# Nanobody substitutions against Mucorales LAMTOR5

Target, late endosomal/lysosomal adaptor and MAPK and MTOR activator 5 (LAMTOR5) from Mucorales, possibly a single domain: METELNTTLDNIAGKDGVKGVLIADTAGLCLGSRGIASPESAPFITSVASASRSLQQEPSETDPTITIDYGNSKVIIRNHTGFALAVYF

Starting nanobody: DVQLVESGGGLVQPGGSLRLSCAASGFTSSISFMSWFRQAPGKEREFIGAIYWKDGDTYYAVSEKGRFTISRDNSKNTLYLQMNSLRPEDTAVYYCAALLGSGTIIYSDDYDYWGQGTLVTVSS

In silico complex, binder last:
């Protein structure tokens, strides 16, 4: 049942300034999206999230947060257990 | 409920320009995105672009070549589509649509409210 996923997507998408949300699994499959986030972006979101872990050299293992800042807009990507979350501003 | 009324369509020669309007009324405070779509005869509705209603930021279809500009007049709850350098293949019914919450801007089936459309004909 995807009701909990849809509720999560809707809650994030409803926050002030959020223009889109995408959740992608580790295989690059879109689990859900809202707003300006295209489901076709899921493989790229997964790839960026995965690559960010490979850059990490510290033994302290907080999941990295990636900010891609285009000046007038940005995408924030976070790793979670089993998926990546992208939030579009 | 949100009501959307398009206007501004008509006959225009190739190379010409046209500005479409979409007046929104009703519970417009709940709108997330306002968008333009078009539907040529025998084709499916095609996403043109959207505007985020709170701040006016615009987003265009990947295939859009920069001839169309979306804008709004927030004080009048009105969405605009400025179309320049028009070509015969731009002939279509143009639709205004509102997305309230659940959905992705490029999928027409996700939109909650639609206008009745306005016809644009580009012909010599």

The target site comprised two stretches, Asp10 to Lys19 and Ser33 to Pro39. Initially, the nanobody's CDR2 surrounded target Lys19, while its CDR3 hydrogen-bonded, backbone to backbone, with the target's loop residue Gly35. Numbering is sequential along each chain and follows no antibody scheme.

All structures and binding effects here were predicted by a model, so experiments could disagree. Each candidate was made from the working design, the best so far, and compared with it.

## Tyrosine 107 to histidine

Computed binding was essentially unchanged by this CDR3 substitution, and tyrosine stayed. Both rings rested against target Pro39, suggesting that either could supply this contact.

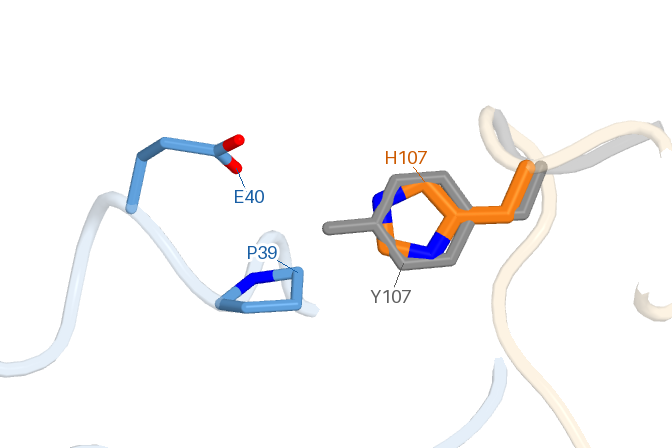
Tyrosine 107 (gray, old) to histidine (orange, new), with target Pro39 and Glu40 (blue). Only one of the repeated predictions is pictured each time, with dashes for its possible hydrogen bonds; the text follows the consensus of the predictions, so the two can differ.

## Phenylalanine 33 to glutamine and glycine 103 to glutamine

With two glutamines, the candidate was far less likely to bind, by the model. Phe33 in CDR1 had covered target Gly35 and Ile36, and Gly103 in CDR3 had bonded to the Gly35 backbone. The candidate could not be placed reliably, and neither substitution could be singled out.

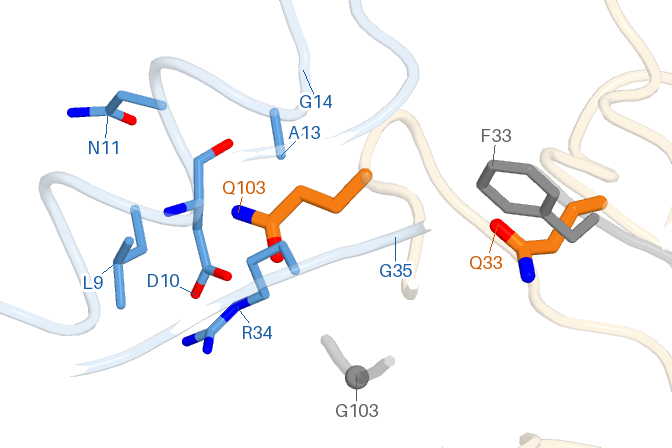
Glutamines 33 and 103 overlaid on the earlier pose, near target Asp10, Arg34 and Gly35.

## Glycine 103 to aspartate

Aspartate here came out behind in the prediction. Glycine's backbone bond to target Gly35 had no dependable counterpart, because the new pose was uncertain. Such a close backbone approach may accommodate a charged side chain poorly.

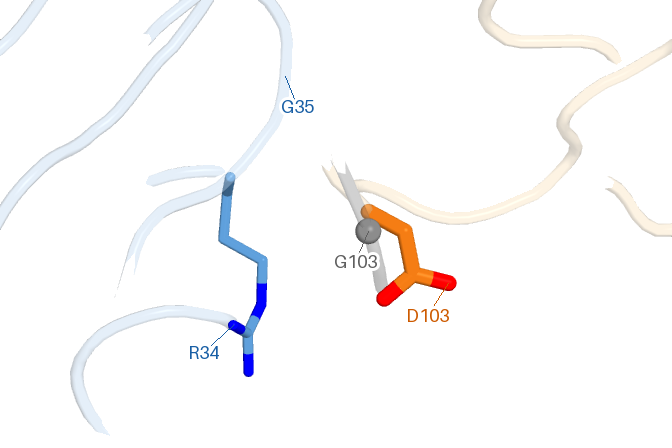
Glycine 103 to aspartate, with target Arg34 and Gly35.

## Serine 32 to lysine and threonine 104 to asparagine

Computed binding went up sharply, and this candidate became the working design. In CDR1, Ser32 had lacked a steady contact, whereas the longer lysine hydrogen-bonded to the backbone of target Ala13 and Val18. Its ammonium group is a natural partner for exposed carbonyl oxygens.

In CDR3, Asn104 kept threonine's hydrogen bond to target Ser33, added one to the Ala37 backbone and lay against Arg34. Elsewhere, binder Lys54 gained a salt bridge to target Asp16, and binder Phe33 lost contact with target Gly35. Either substitution, or both, could have driven the gain.

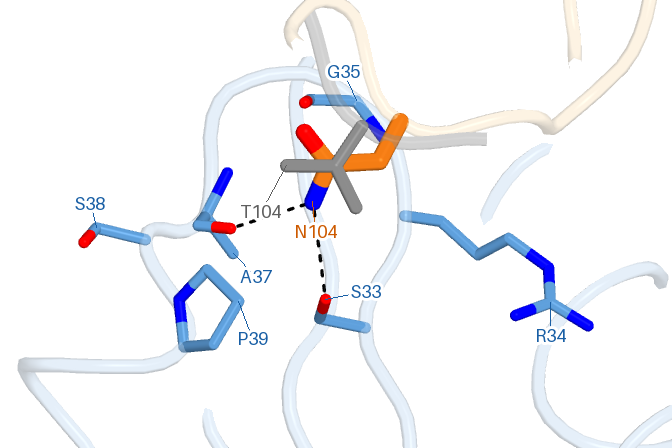
Threonine 104 to asparagine, with target Ser33, Arg34 and Ala37.

## Aspartate 55 to asparagine

This CDR2 candidate was predicted to bind more weakly. The salt bridge to target Lys19 dwindled to a glancing contact, although binder Phe33 now reached that lysine. Since asparagine is nearly the same size as aspartate, the missing charge was the likely cause.

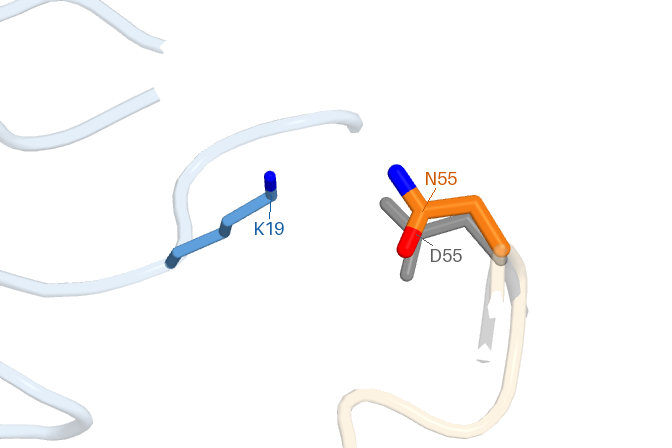
Aspartate 55 to asparagine, beside target Lys19.

## Isoleucine 105 to leucine

Leucine at this CDR3 position fell far behind in the prediction. Like isoleucine, it bonded to the target's Gly35 backbone and packed against Gly35 and Ile36, so the contacts did not explain the drop. Isoleucine's branching near the backbone may have favored an extended conformation.

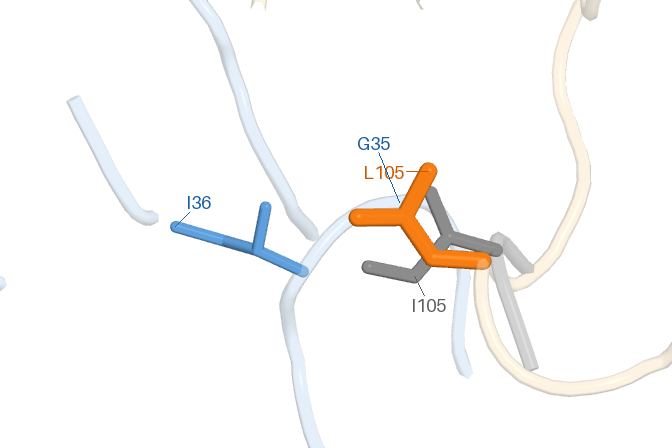
Isoleucine 105 to leucine, with target Gly35 and Ile36.

## Glycine 103 to histidine and asparagine 104 to serine

Together, these CDR3 substitutions lowered computed binding. His103 preserved the backbone bond to target Gly35, and binder Ser102 added another. Ser104, however, only grazed target Arg34 and Gly35, giving up asparagine's bonds to Ser33 and Ala37. The shorter reach plausibly mattered, though histidine may also have contributed.

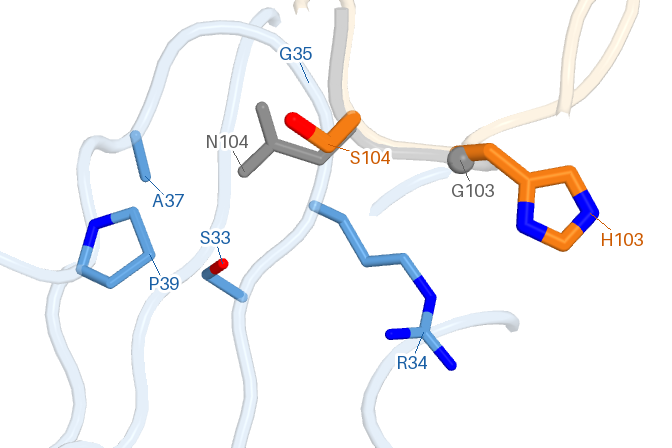
Glycine 103 to histidine and asparagine 104 to serine, with target Ser33, Gly35 and Ala37.

## Isoleucine 106 to leucine and tyrosine 107 to arginine

By the model, this CDR3 pair made binding less likely. Both original residues had only brushed target Pro39 in the working design. Leu106 settled against target Ser38, while Arg107 found no stable partner. The two effects could not be separated.

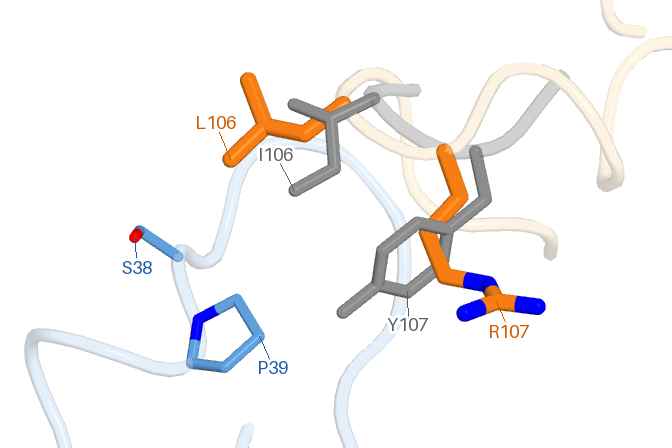
Isoleucine 106 to leucine and tyrosine 107 to arginine, with target Ser38 and Pro39.

## Isoleucine 105 to glutamine

Glutamine was inferior by the score. The backbone bond to target Gly35 and the packing against Gly35 and Ile36 persisted, and binder Phe33 even regained its Gly35 contact. As with leucine, the result pointed to isoleucine's particular shape, since no partner was lost.

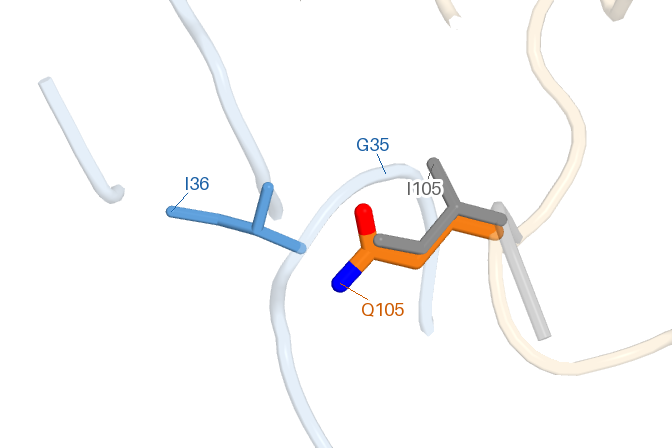
Isoleucine 105 to glutamine, with target Gly35 and Ile36.

## Glycine 101 to proline

The proline candidate was predicted to bind more tightly and became the working design. Glycine had made no lasting contact from this CDR3 position, but the proline ring sat against Ala13 and Gly14 at the end of a target helix.

Binder Lys32 and Tyr52 gained hydrogen bonds to the target backbone at Lys15 and Gly17, respectively, and binder Phe33 met target Lys19. Binder Ser102 lost its bond to target Asp10. Proline may have both added nonpolar surface and stiffened the loop in a useful shape.

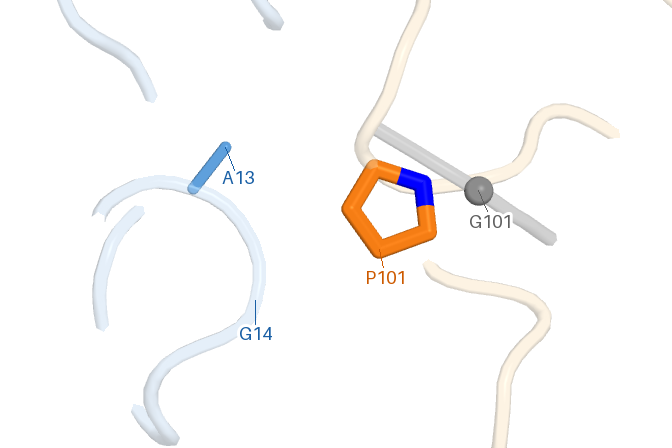
Glycine 101 to proline, with target Ala13 and Gly14.

## Proline 101 to methionine

Computed binding went down with methionine. Packing against target Ala13 and Gly14 disappeared, along with the bonds to Lys15 and Gly17 and binder Lys54's packing against target Asp16. Binder Ser102 recovered its bond to target Asp10. A flexible nonpolar chain apparently could not stand in for the ring.

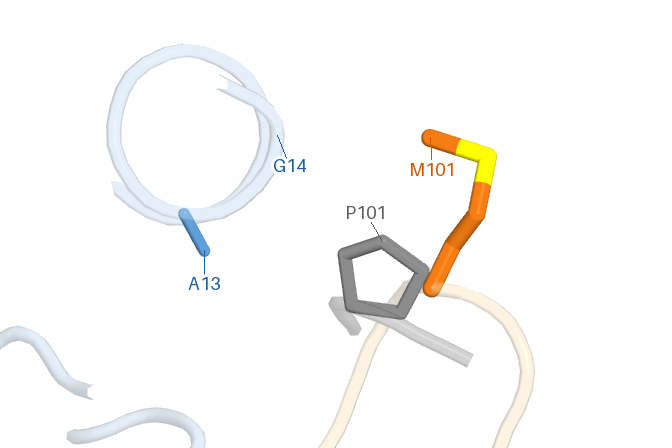
Proline 101 to methionine, with target Ala13 and Gly14.

## Serine 102 to isoleucine

This CDR3 substitution came out behind in the prediction. Isoleucine retained the backbone hydrogen bond to target Arg34 and added packing against Asp10. Placing a hydrocarbon beside that carboxylate may have cost more than the contact returned.

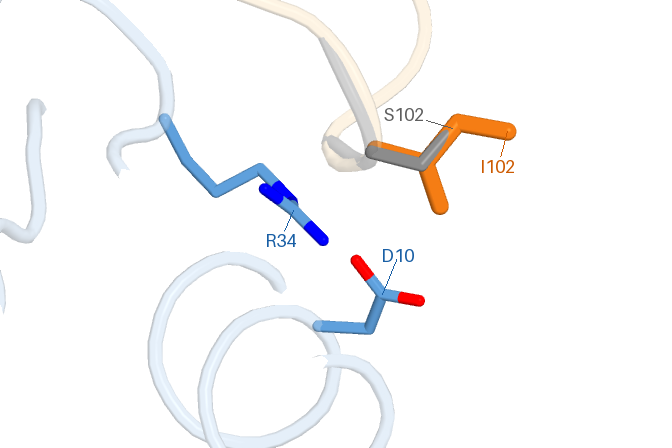
Serine 102 to isoleucine, with target Asp10 and Arg34.

## Phenylalanine 33 to glutamate

Glutamate left the nanobody much less likely to bind, by the model. The phenyl ring had spanned target Lys19, Gly35 and Ile36, and no trustworthy pose emerged without it. Despite the nearby lysine, this spot seemed to need nonpolar packing more than negative charge.

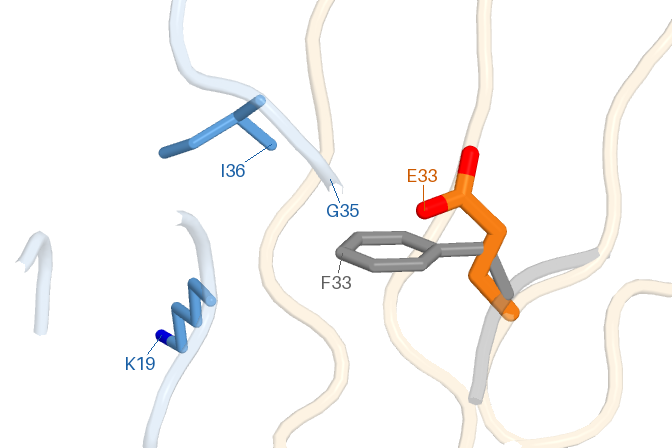
Phenylalanine 33 to glutamate, overlaid on the earlier pose, with target Lys19, Gly35 and Ile36.

## Tyrosine 52 to glutamate and isoleucine 105 to leucine

Computed binding dropped steeply for this pair. Tyr52 in CDR2 had engaged target Gly17 and Lys19, and Ile105 had held Gly35 and Ile36, but the candidate's placement was unresolved. Leucine alone had already been very costly in an earlier working design, so glutamate's share remained unknown.

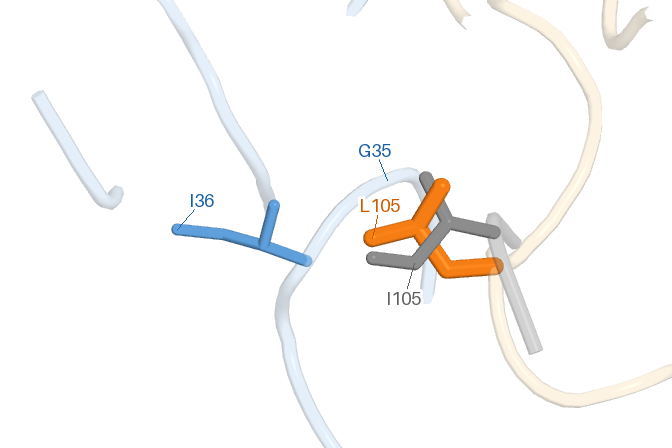
Isoleucine 105 to leucine, with target Gly35 and Ile36.

## Tyrosine 52 to serine

Weaker binding was predicted for serine. It still touched target Lys19 but lost the hydrogen bond to the Gly17 backbone. Both side chains carry a hydroxyl, so tyrosine's length and ring probably made the difference.

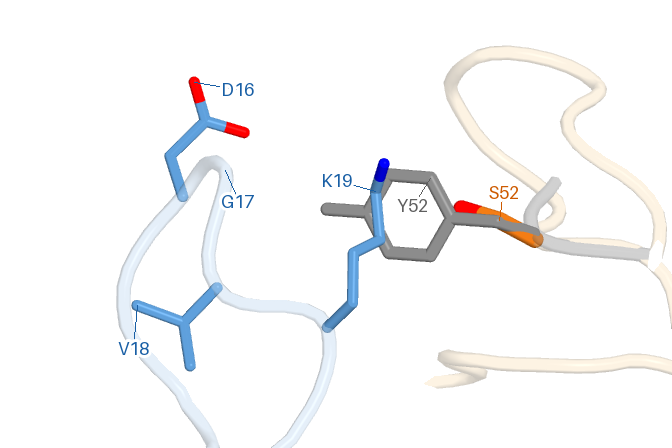
Tyrosine 52 to serine, with target Asp16 through Lys19.

## Phenylalanine 33 to tryptophan

The larger aromatic proved inferior by the score. It covered the same target residues, Lys19, Gly35 and Ile36. However, neighboring binder Lys32 traded its bonds to the backbone of target Ala13, Lys15 and Val18 for a bond and packing at Gly14. The extra bulk may have displaced that lysine.

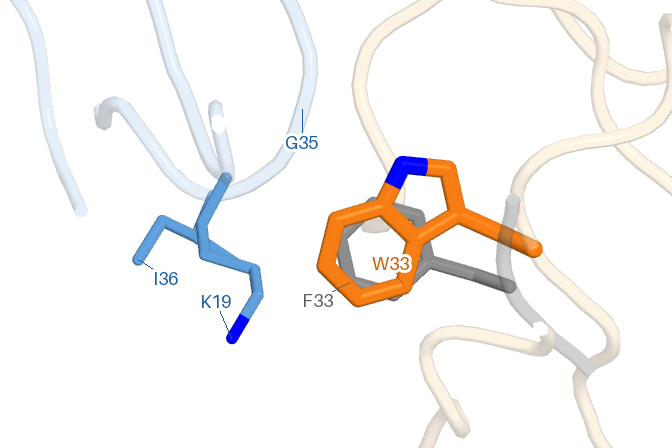
Phenylalanine 33 to tryptophan, with target Lys19, Gly35 and Ile36.

## Aspartate 55 to tyrosine and proline 101 to serine

This candidate came out far behind in the prediction. Tyr55 exchanged the salt bridge to target Lys19 for a hydrogen bond and packing at Asp16, while Ser101 merely skimmed target Ala13 and Gly14. Binder Ser102 bonded to target Asp10 instead of Arg34, and binder Tyr52 gained packing against target Gly17. Earlier substitutions at each position suggested that both contributed.

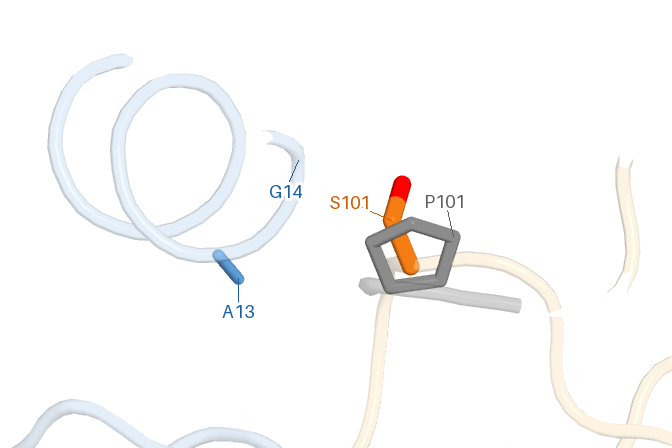
Proline 101 to serine, with target Ala13 and Gly14.

## Serine 32 to lysine, glycine 101 to proline and threonine 104 to asparagine

The best design carried these three substitutions and was predicted to bind far more tightly than the start, with moderate confidence in its modelled interface.

Final nanobody: DVQLVESGGGLVQPGGSLRLSCAASGFTSSIKFMSWFRQAPGKEREFIGAIYWKDGDTYYAVSEKGRFTISRDNSKNTLYLQMNSLRPEDTAVYYCAALLPSGNIIYSDDYDYWGQGTLVTVSS

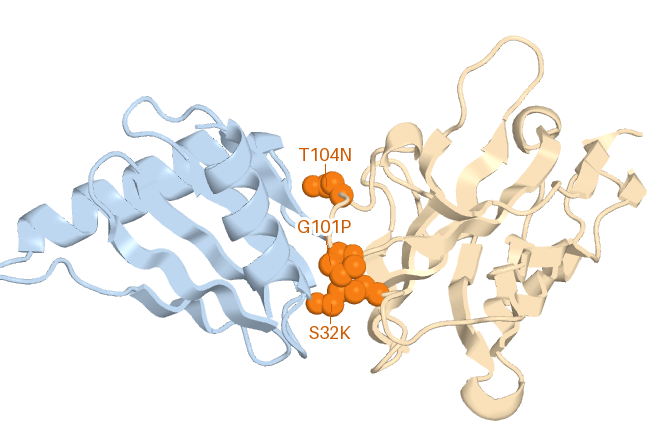
The final complex, with the target pale blue, the binder pale orange and the substituted side chains as orange spheres.

## What the predictions favored

Around target Lys19, the predictions favored acidic and aromatic binder residues. Asp55 and Asp57 supplied salt bridges, Phe33 and Tyr52 packing, and Tyr59 a hydrogen bond, although positions 57 and 59 were never varied. Along target Ser33 to Ala37, they favored backbone pairing through Gly103 and beta-branched Ile105, with an amide at 104. Near the target's helix end and following loop, they favored a rigid proline at 101 and a long hydrogen-bond donor at 32, with binder Lys54 meeting target Asp16. Lys32 and Asn104 were only introduced together.

The predictions argued against neutralizing Asp55, shortening Tyr52, putting an acid or a larger ring at 33, placing isoleucine at 102 or aspartate at 103, and replacing Pro101 or Ile105. Only histidine at 107 was neutral, and even a conservative substitution that kept every contact could sharply lower computed binding.